# Designing a minibinder against acetolactate synthase

The target was a protein from bacteria of the Telluria group, listed as acetolactate synthase; the sequence used may represent only one domain.

Target sequence: MNELVQTLQKTFRLRVEAHTATDSLESALAIIRRGGIELRGVRMEAGLHGMEVQLRVAAEEEEALTLCRMRLCNVIGILKIRETPRPAPALQ

The site spanned a helix and the neighbouring strands. The target's helix offered hydrophobic Ala21, Leu25 and Leu29 alongside polar Thr22, acidic Asp23 and Glu26, and basic Arg33. The strands contributed the stretch from Leu39 to Ala46, as well as Met51. The binder was a helical minibinder of 85 residues.

Starting binder sequence: DEDIKKFKEVRNELKKLADKMLNNLDEPDVKDLQKFLSLFERMKYILEEAKKKGEKVDEAKKDVAEARKELRKFFKKAIEKALKQ

Modelled complex:
């Protein structure tokens, strides 16, 4: 579908409560898939407050990644989200 | 009939993939996870179509629940492994 189209890549770093992590990951992957976002990598590590999950993703539009992040913020058990690279500053 | 046959084919493929994923926790392949999720969505879609037709879906509901259980088992083991580091 996206031949010769530049894609935007981001890594979402999720701080996840350990005791809900299974539910949180299931929800996160569903959000990514429903958003038309390509999952390119998953990494999980122990963190200071539970678990850190890194989701490497790609999309054709920044808006898709922005909506994905907003939906991920609503997942129970996801305590904090960081992204790399950071979003461009909005016009003020 | 045809829907049930397709459902069982998808279920069987998903079970094989779940076993592969559980055996490769050290080096998980994201393509396997993507395919698993795709197959799982196909199972759910076929189930919903059968429900709309008023077909008996008790066995298919159990198969969908088992597929979700396999996915959750994969995450549980992967999380457990990550936390030991």
């Amino acid at each position: 579908m996206n031949e010769l189209v530049q894609t935007l890549q981001k890594t979402f770093r999720l701080r996840v409560e350990a005791h809900t992590a299974t539910d949180s990951l299931e929800s996160a992957l569903a959000i990514i898939r429903r958003g038309g976002i390509e999952l390119r990598g998953v990494r999980m590590e122990a963190g200071l407050h539970g678990m850190e999950v890194q989701l490497r993703v790609a999309a054709e539009e920044e808006e898709a990644l922005t909506l994905c992040r907003m939906r991920l913020c609503n997942v129970i058990g996801i305590l904090k989200i960081r992204e790399t690279p950071r979003p461009a500053p909005a016009l003020q | 009939d045809e829907d049930i046959k397709k459902f069982k084919e998808v279920r069987n493929e998903l079970k094989k993939l779940a076993d592969k994923m559980l055996n490769n926790l050290d080096e998980p392949d994201v393509k396997d996870l993507q395919k698993f999720l795709s197959l799982f969505e196909r199972m759910k879609y076929i189930l919903e179509e059968a429900k709309k037709k008023g077909e008996k879906v008790d066995e298919a509901k159990k198969d969908v629940a088992e597929a979700r259980k396999e996915l959750r088992k994969f995450f549980k083991k992967a999380i457990e492994k990550a936390l030991k580091q």

At the start, binder helix 2 lay against target Leu29, Arg33 and Leu39 to Gly41, while helix 3 reached from target Glu26 to Met44, Ala46 and Met51. Each mutant was made from the running best and compared with it. All structures and effects described here came from computation, and none was measured in an experiment.

## Helix 3 beside the target's Met44

The first mutant combined A78Y and A82E. Both binder alanines had rested against target Met44. Predicted affinity fell, and the mutant could not be placed reliably on the target. A bulky ring and a charge may have been hard to accommodate together beside the methionine, but neither swap could be blamed individually.

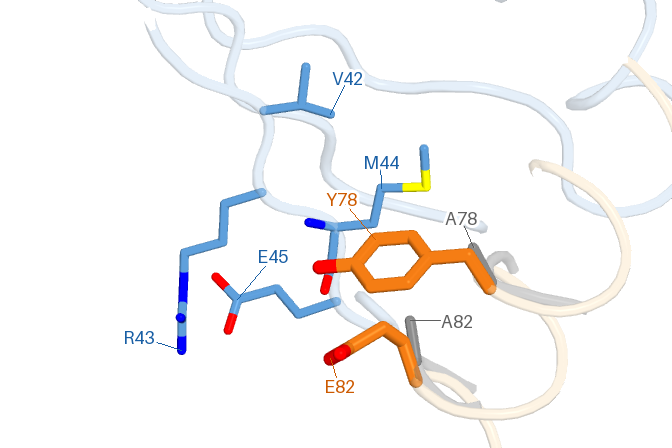
Binder swaps A78Y and A82E near target Val42, Arg43, Met44 and Glu45, with old side chains in gray, new ones in orange and target residues in blue. Throughout, dashed lines are the polar contacts of just the one model drawn; the discussion ignores those that don't recur across predictions.

A82P changed just one of those alanines touching target Met44. The predicted effect was negative, with no dependable binding geometry. Proline lacks the backbone amide hydrogen that a helix uses for hydrogen bonding, so it probably disturbed the end of helix 3.

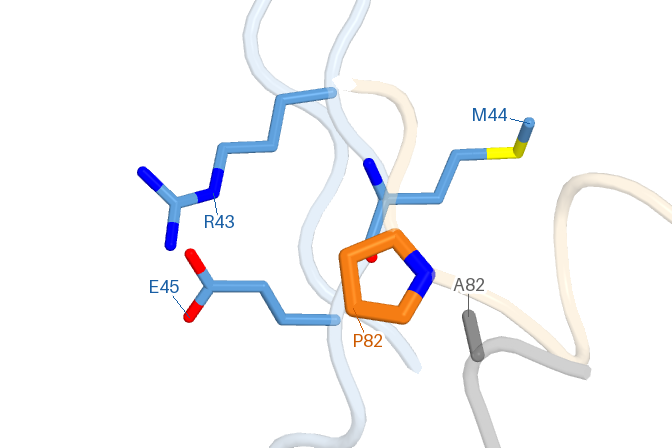
A82P, overlaid on the earlier design's pose, near target Arg43, Met44 and Glu45.

## Contact and neighbouring positions on helices 2 and 3

F40Q replaced a phenylalanine on binder helix 2 that had no consistent contact with the target. Predicted affinity rose, and this mutant became the running best. Gln40 made no lasting contact either, so the interface offered no direct explanation. The swap may have altered how the binder's helices sat together.

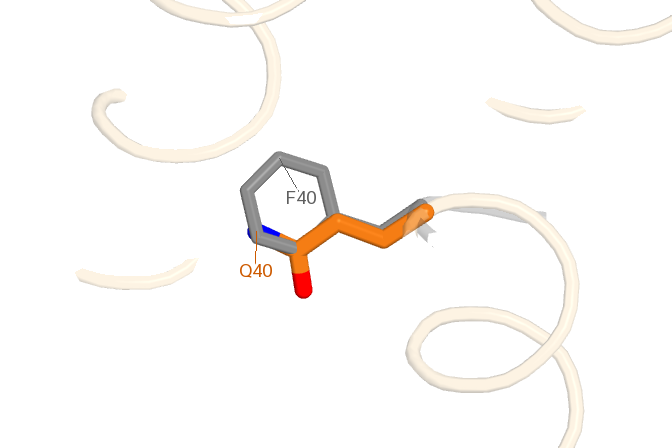
F40Q on the binder, with no target residue near enough to be drawn.

Arg72, on binder helix 3, lay against target Thr22 and formed salt bridges with Asp23 and Glu26. The swap R72K lowered predicted affinity and left the binder's placement uncertain. Lysine kept the positive charge, which suggested that charge alone was insufficient. Arginine's broad guanidinium group can engage two carboxylates more readily than lysine's single amino group.

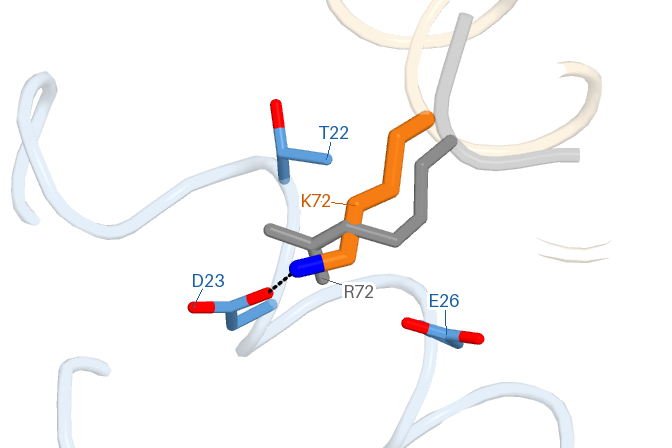
R72K beside target Thr22, Asp23 and Glu26.

L83W enlarged the leucine near the binder's C terminus, which in the running best touched target Ala46. Its predicted effect was negative. No trustworthy arrangement of the complex emerged, and a plausible reading was that the rigid indole fitted this edge of the site less well than leucine.

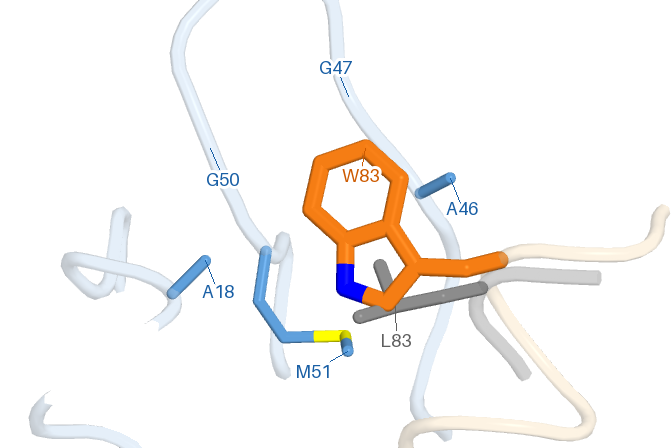
L83W near target Ala18, Ala46, Gly50 and Met51.

On helix 2, L33A shortened a binder leucine that sat against target Leu29. Predicted affinity dropped, and the model did not settle on a binding mode. Alanine's methyl group probably could not reach far enough to preserve the hydrophobic contact between the two leucines.

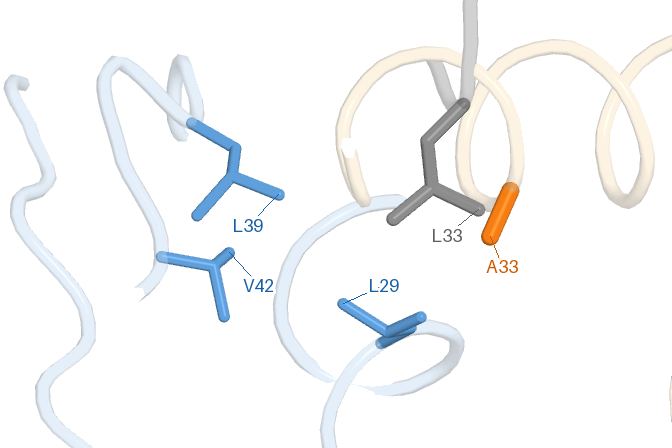
L33A facing target Leu29, Leu39 and Val42.

The next mutant paired E41L with L71I. Binder Glu41 had lain against target Arg33, whereas Leu71 on helix 3 had no persistent target contact. Together the swaps had a negative predicted effect and gave no reliable complex. Leucine removed a polar partner for the arginine, and isoleucine introduced a branch close to the helix backbone; either could have mattered.

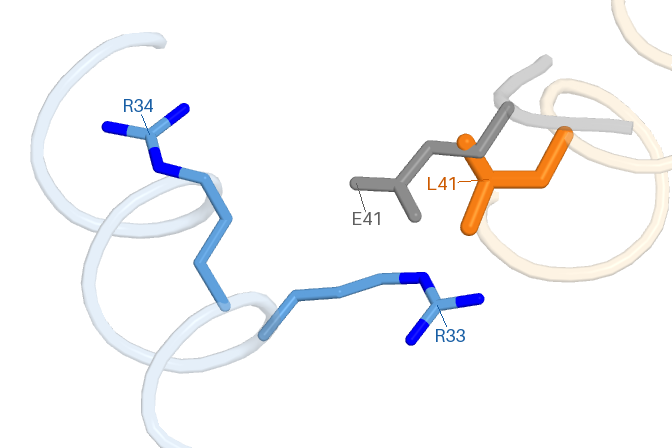
E41L, one of the two swaps, near target Arg33 and Arg34.

## The middle of helix 3 and the facing part of helix 2

L71G and F75R were made together. Binder Leu71 did not regularly touch the target, but Phe75 covered target Leu25 and Leu29. Predicted affinity fell sharply, and the docking became uncertain. Placing a charge where an aromatic ring had covered two leucines was a likely cost, although this mutant alone could not separate that from the effect of glycine.

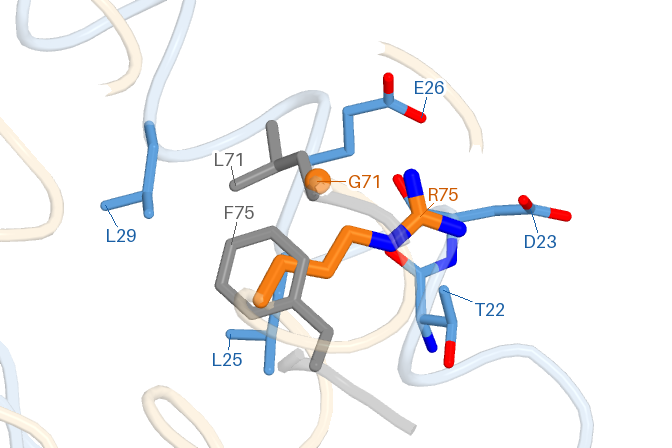
L71G and F75R, overlaid on the earlier design's pose, near target Thr22, Asp23, Leu25, Glu26 and Leu29.

Another pair, L71I and R72Y, changed the same binder leucine along with the arginine that touched target Thr22 and bridged Asp23 and Glu26. The predicted effect was strongly negative. No convincing bound structure was obtained. Tyrosine cannot form those salt bridges, so the result agreed with R72K in suggesting a need for arginine, though L71I may have contributed.

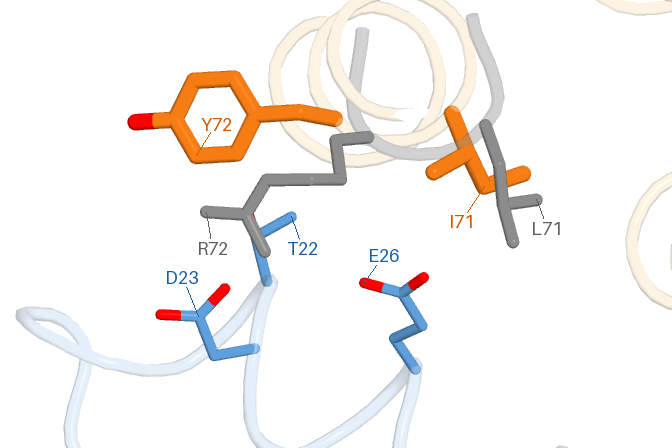
L71I and R72Y near target Thr22, Asp23 and Glu26.

With E41P, proline replaced the binder glutamate lying against target Arg33. Predicted affinity declined, and the binder's position was left unresolved. The swap removed a polar side chain beside the arginine and probably also distorted helix 2.

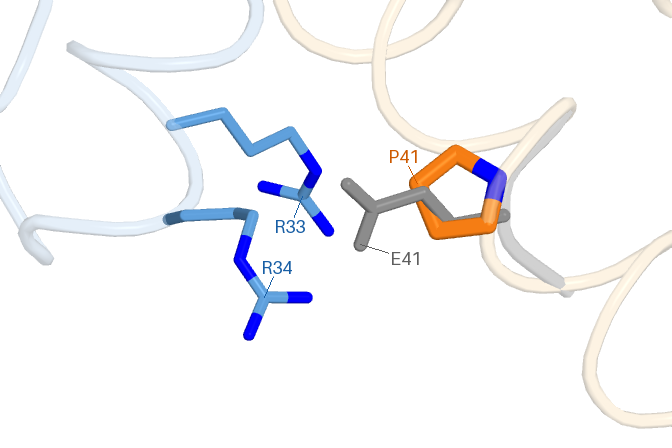
E41P, overlaid on the earlier design's pose, beside target Arg33 and Arg34.

L71G was then tried alone, removing a binder side chain that had no steady hold on the target. Predicted affinity was essentially unchanged, and the running best was kept. Gly71 likewise stayed clear of the target. Since glycine was tolerated by itself, F75R was the likelier cause of the large loss when the two were combined.

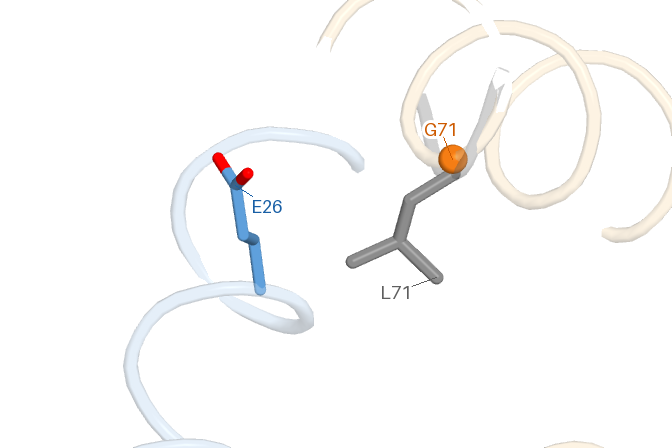
L71G near target Glu26.

L71D put an acid in place of the same non-contacting binder leucine. This time predicted affinity fell steeply, with no credible placement on the target. Loss of leucine's bulk was an unlikely explanation, given the glycine result. The carboxylate may instead have been repelled by nearby target Glu26, or been poorly solvated between the helices.

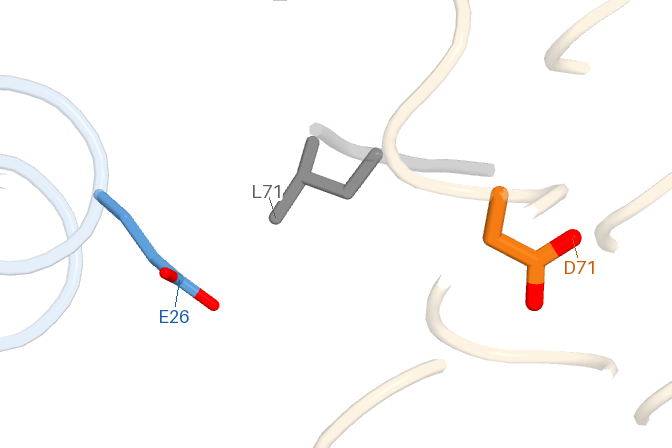
L71D, overlaid on the earlier design's pose, near target Glu26.

## The flanks at target Ala46 and Arg33

L83Q made a polar residue of the binder leucine touching target Ala46. The predicted effect was negative, and the bound arrangement was again in doubt. As both tryptophan and glutamine had fared worse than leucine, the position seemed to suit a medium-sized aliphatic side chain.

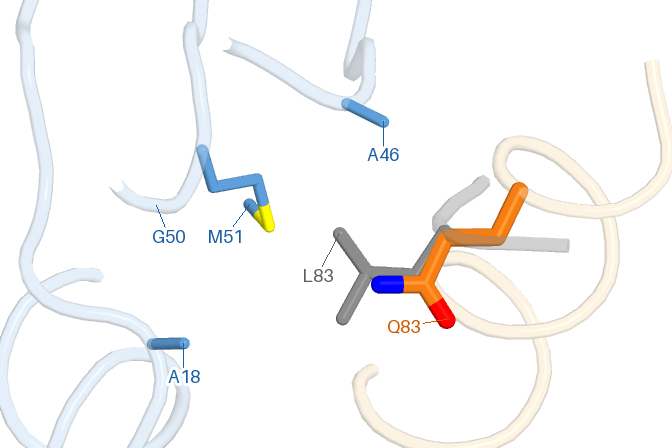
L83Q near target Ala18, Ala46, Gly50 and Met51.

On helix 2, L37D replaced a binder leucine that leaned on target Leu29. Predicted affinity rose substantially, making this mutant the running best. Asp37 still touched Leu29, and it also reached target Arg33 and formed a salt bridge with it. Elsewhere, binder Phe75 lost its contact with Leu29. The new charge pair probably accounted for the gain: a position that had looked hydrophobic from its original contact was also within reach of a basic side chain.

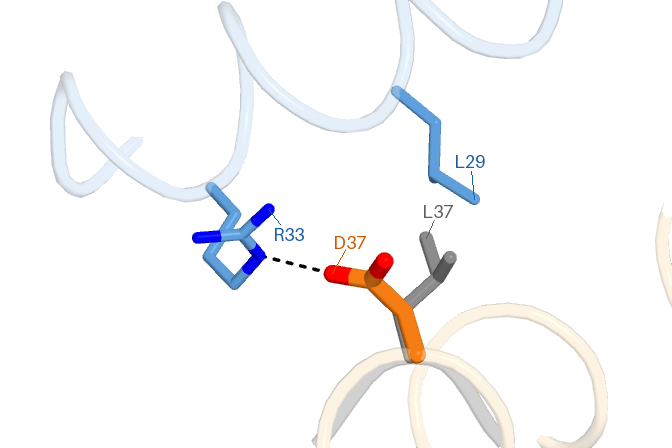
L37D beside target Leu29 and Arg33.

In this running best, binder Leu71 just grazed target Leu29. L71T had a strongly negative predicted effect and yielded no well-defined complex. So faint a contact hardly explained the loss, particularly as glycine had been tolerated in the earlier background. Threonine and aspartate both hold polar groups close to the backbone, which may have been unfavorable in this local environment.

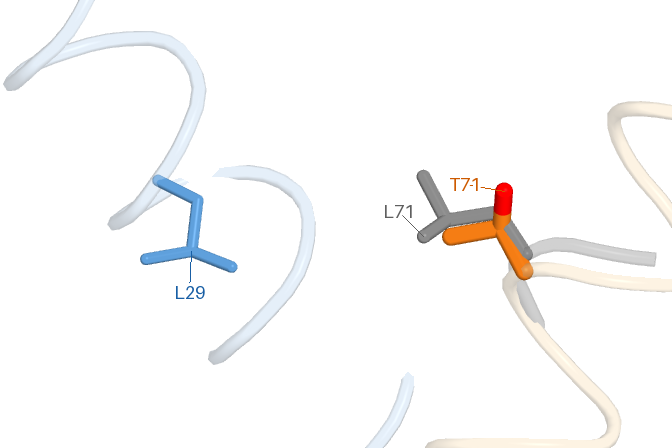
L71T near target Leu29.

L33V and A82I came as a pair, at the binder leucine against target Leu29 and the binder alanine against target Met44. Predicted affinity dropped a long way. Val33 still touched Leu29, and Ile82 reached Glu45 and Ala46 as well as Met44. Binder Val30 gained a contact with target Val42, while binder Ala78 lost Met44. The wider contact therefore brought no predicted benefit. Shortening position 33, as with L33A, or crowding position 82 might have shifted the fit, but the two effects were not separated.

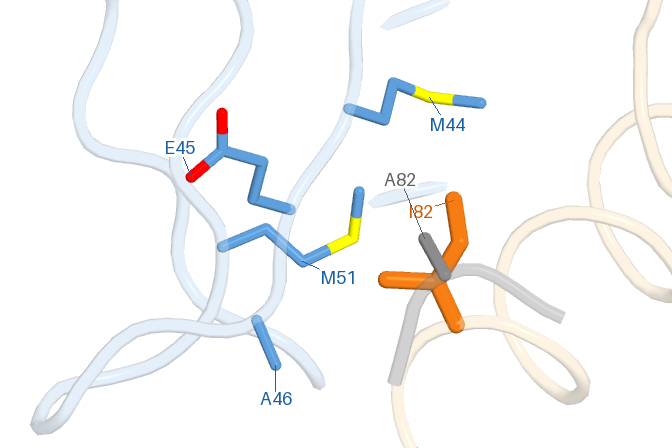
A82I, one of the two swaps, against target Met44, Glu45, Ala46 and Met51.

A82V alone enlarged the binder alanine on target Met44 more modestly. The predicted effect was neutral, so the swap was not carried forward. Val82 touched target Met44, Glu45 and Ala46, but binder Ala78 again lost its contact with Met44. What was gained at one turn of the helix may have been given up at the preceding turn.

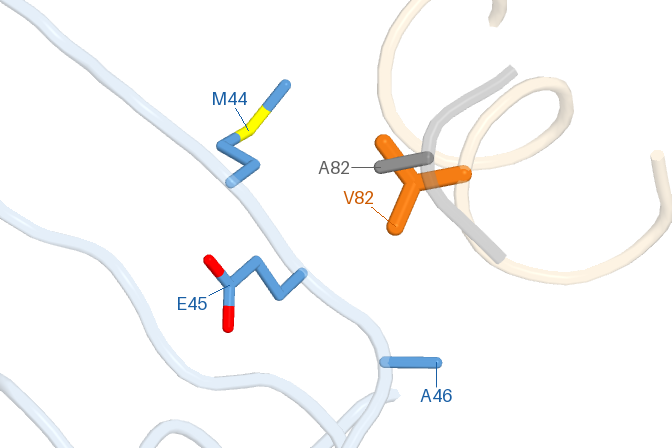
A82V against target Met44, Glu45 and Ala46.

E41Q and A78L changed both flanks. In the running best, binder Glu41 touched target Arg33 and also formed a salt bridge with it, while Ala78 rested on target Met44. Predicted affinity went up, and the pair was kept. Gln41 stayed against Arg33 without the salt bridge, and Leu78 stayed against Met44. Leucine may have covered the methionine more fully, and a second acid may have been dispensable with Asp37 already paired to the arginine. Neither swap was tested alone, so the gain belonged to the pair.

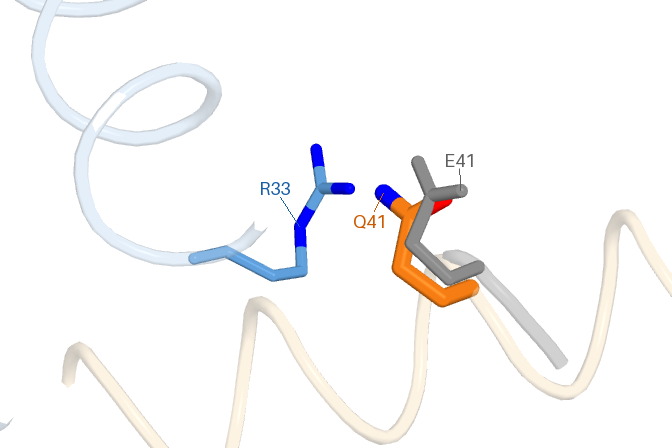
E41Q, one of the two swaps, beside target Arg33.

## The complete interface

That mutant was the best design overall, carrying L37D, F40Q, E41Q and A78L. Its predicted affinity was far above that of the starting binder, and its interface was modelled with confidence.

Final binder sequence: DEDIKKFKEVRNELKKLADKMLNNLDEPDVKDLQKFDSLQQRMKYILEEAKKKGEKVDEAKKDVAEARKELRKFFKKLIEKALKQ

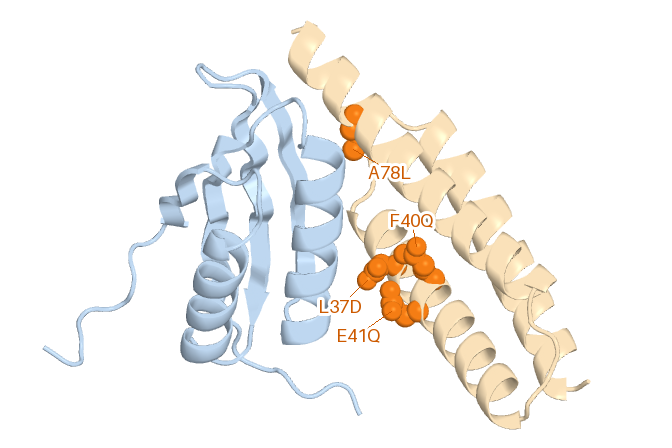
The final complex, with the target in pale blue, the binder in pale orange and side chains that differ from the start as orange spheres.

The predictions favored matching the charges at both ends of the target's helical patch. Binder Asp37, the largest single improvement, paired with target Arg33, with polar Gln41 alongside. Binder Arg72 bridged target Asp23 and Glu26, and lysine was a poorer substitute. Binder Arg68 also paired with Glu26 but was never varied.

Between and beside these charges, the predictions favored hydrophobic side chains of suitable size: binder Leu33 on target Leu29, Phe75 on Leu25 and Glu26, Leu83 on Ala46, and Leu78 on Met44, although Leu78 was supported only as part of a pair. Alanine or valine suited binder position 82. Binder Ile79 covered target Ala21, Thr22, Leu25 and Met51, Val30 lay along target Leu39 to Gly41, and Gln34 hydrogen-bonded to the backbone of target Leu39; these three remained untested. Away from direct contact, glutamine was preferred to phenylalanine at binder position 40.

The predictions argued against proline at binder positions 41 and 82, aspartate or threonine at 71, a shortened side chain at 33, tryptophan or glutamine at 83, and probably a charge at 75. They rewarded complementary chemistry more consistently than simply touching more of the target.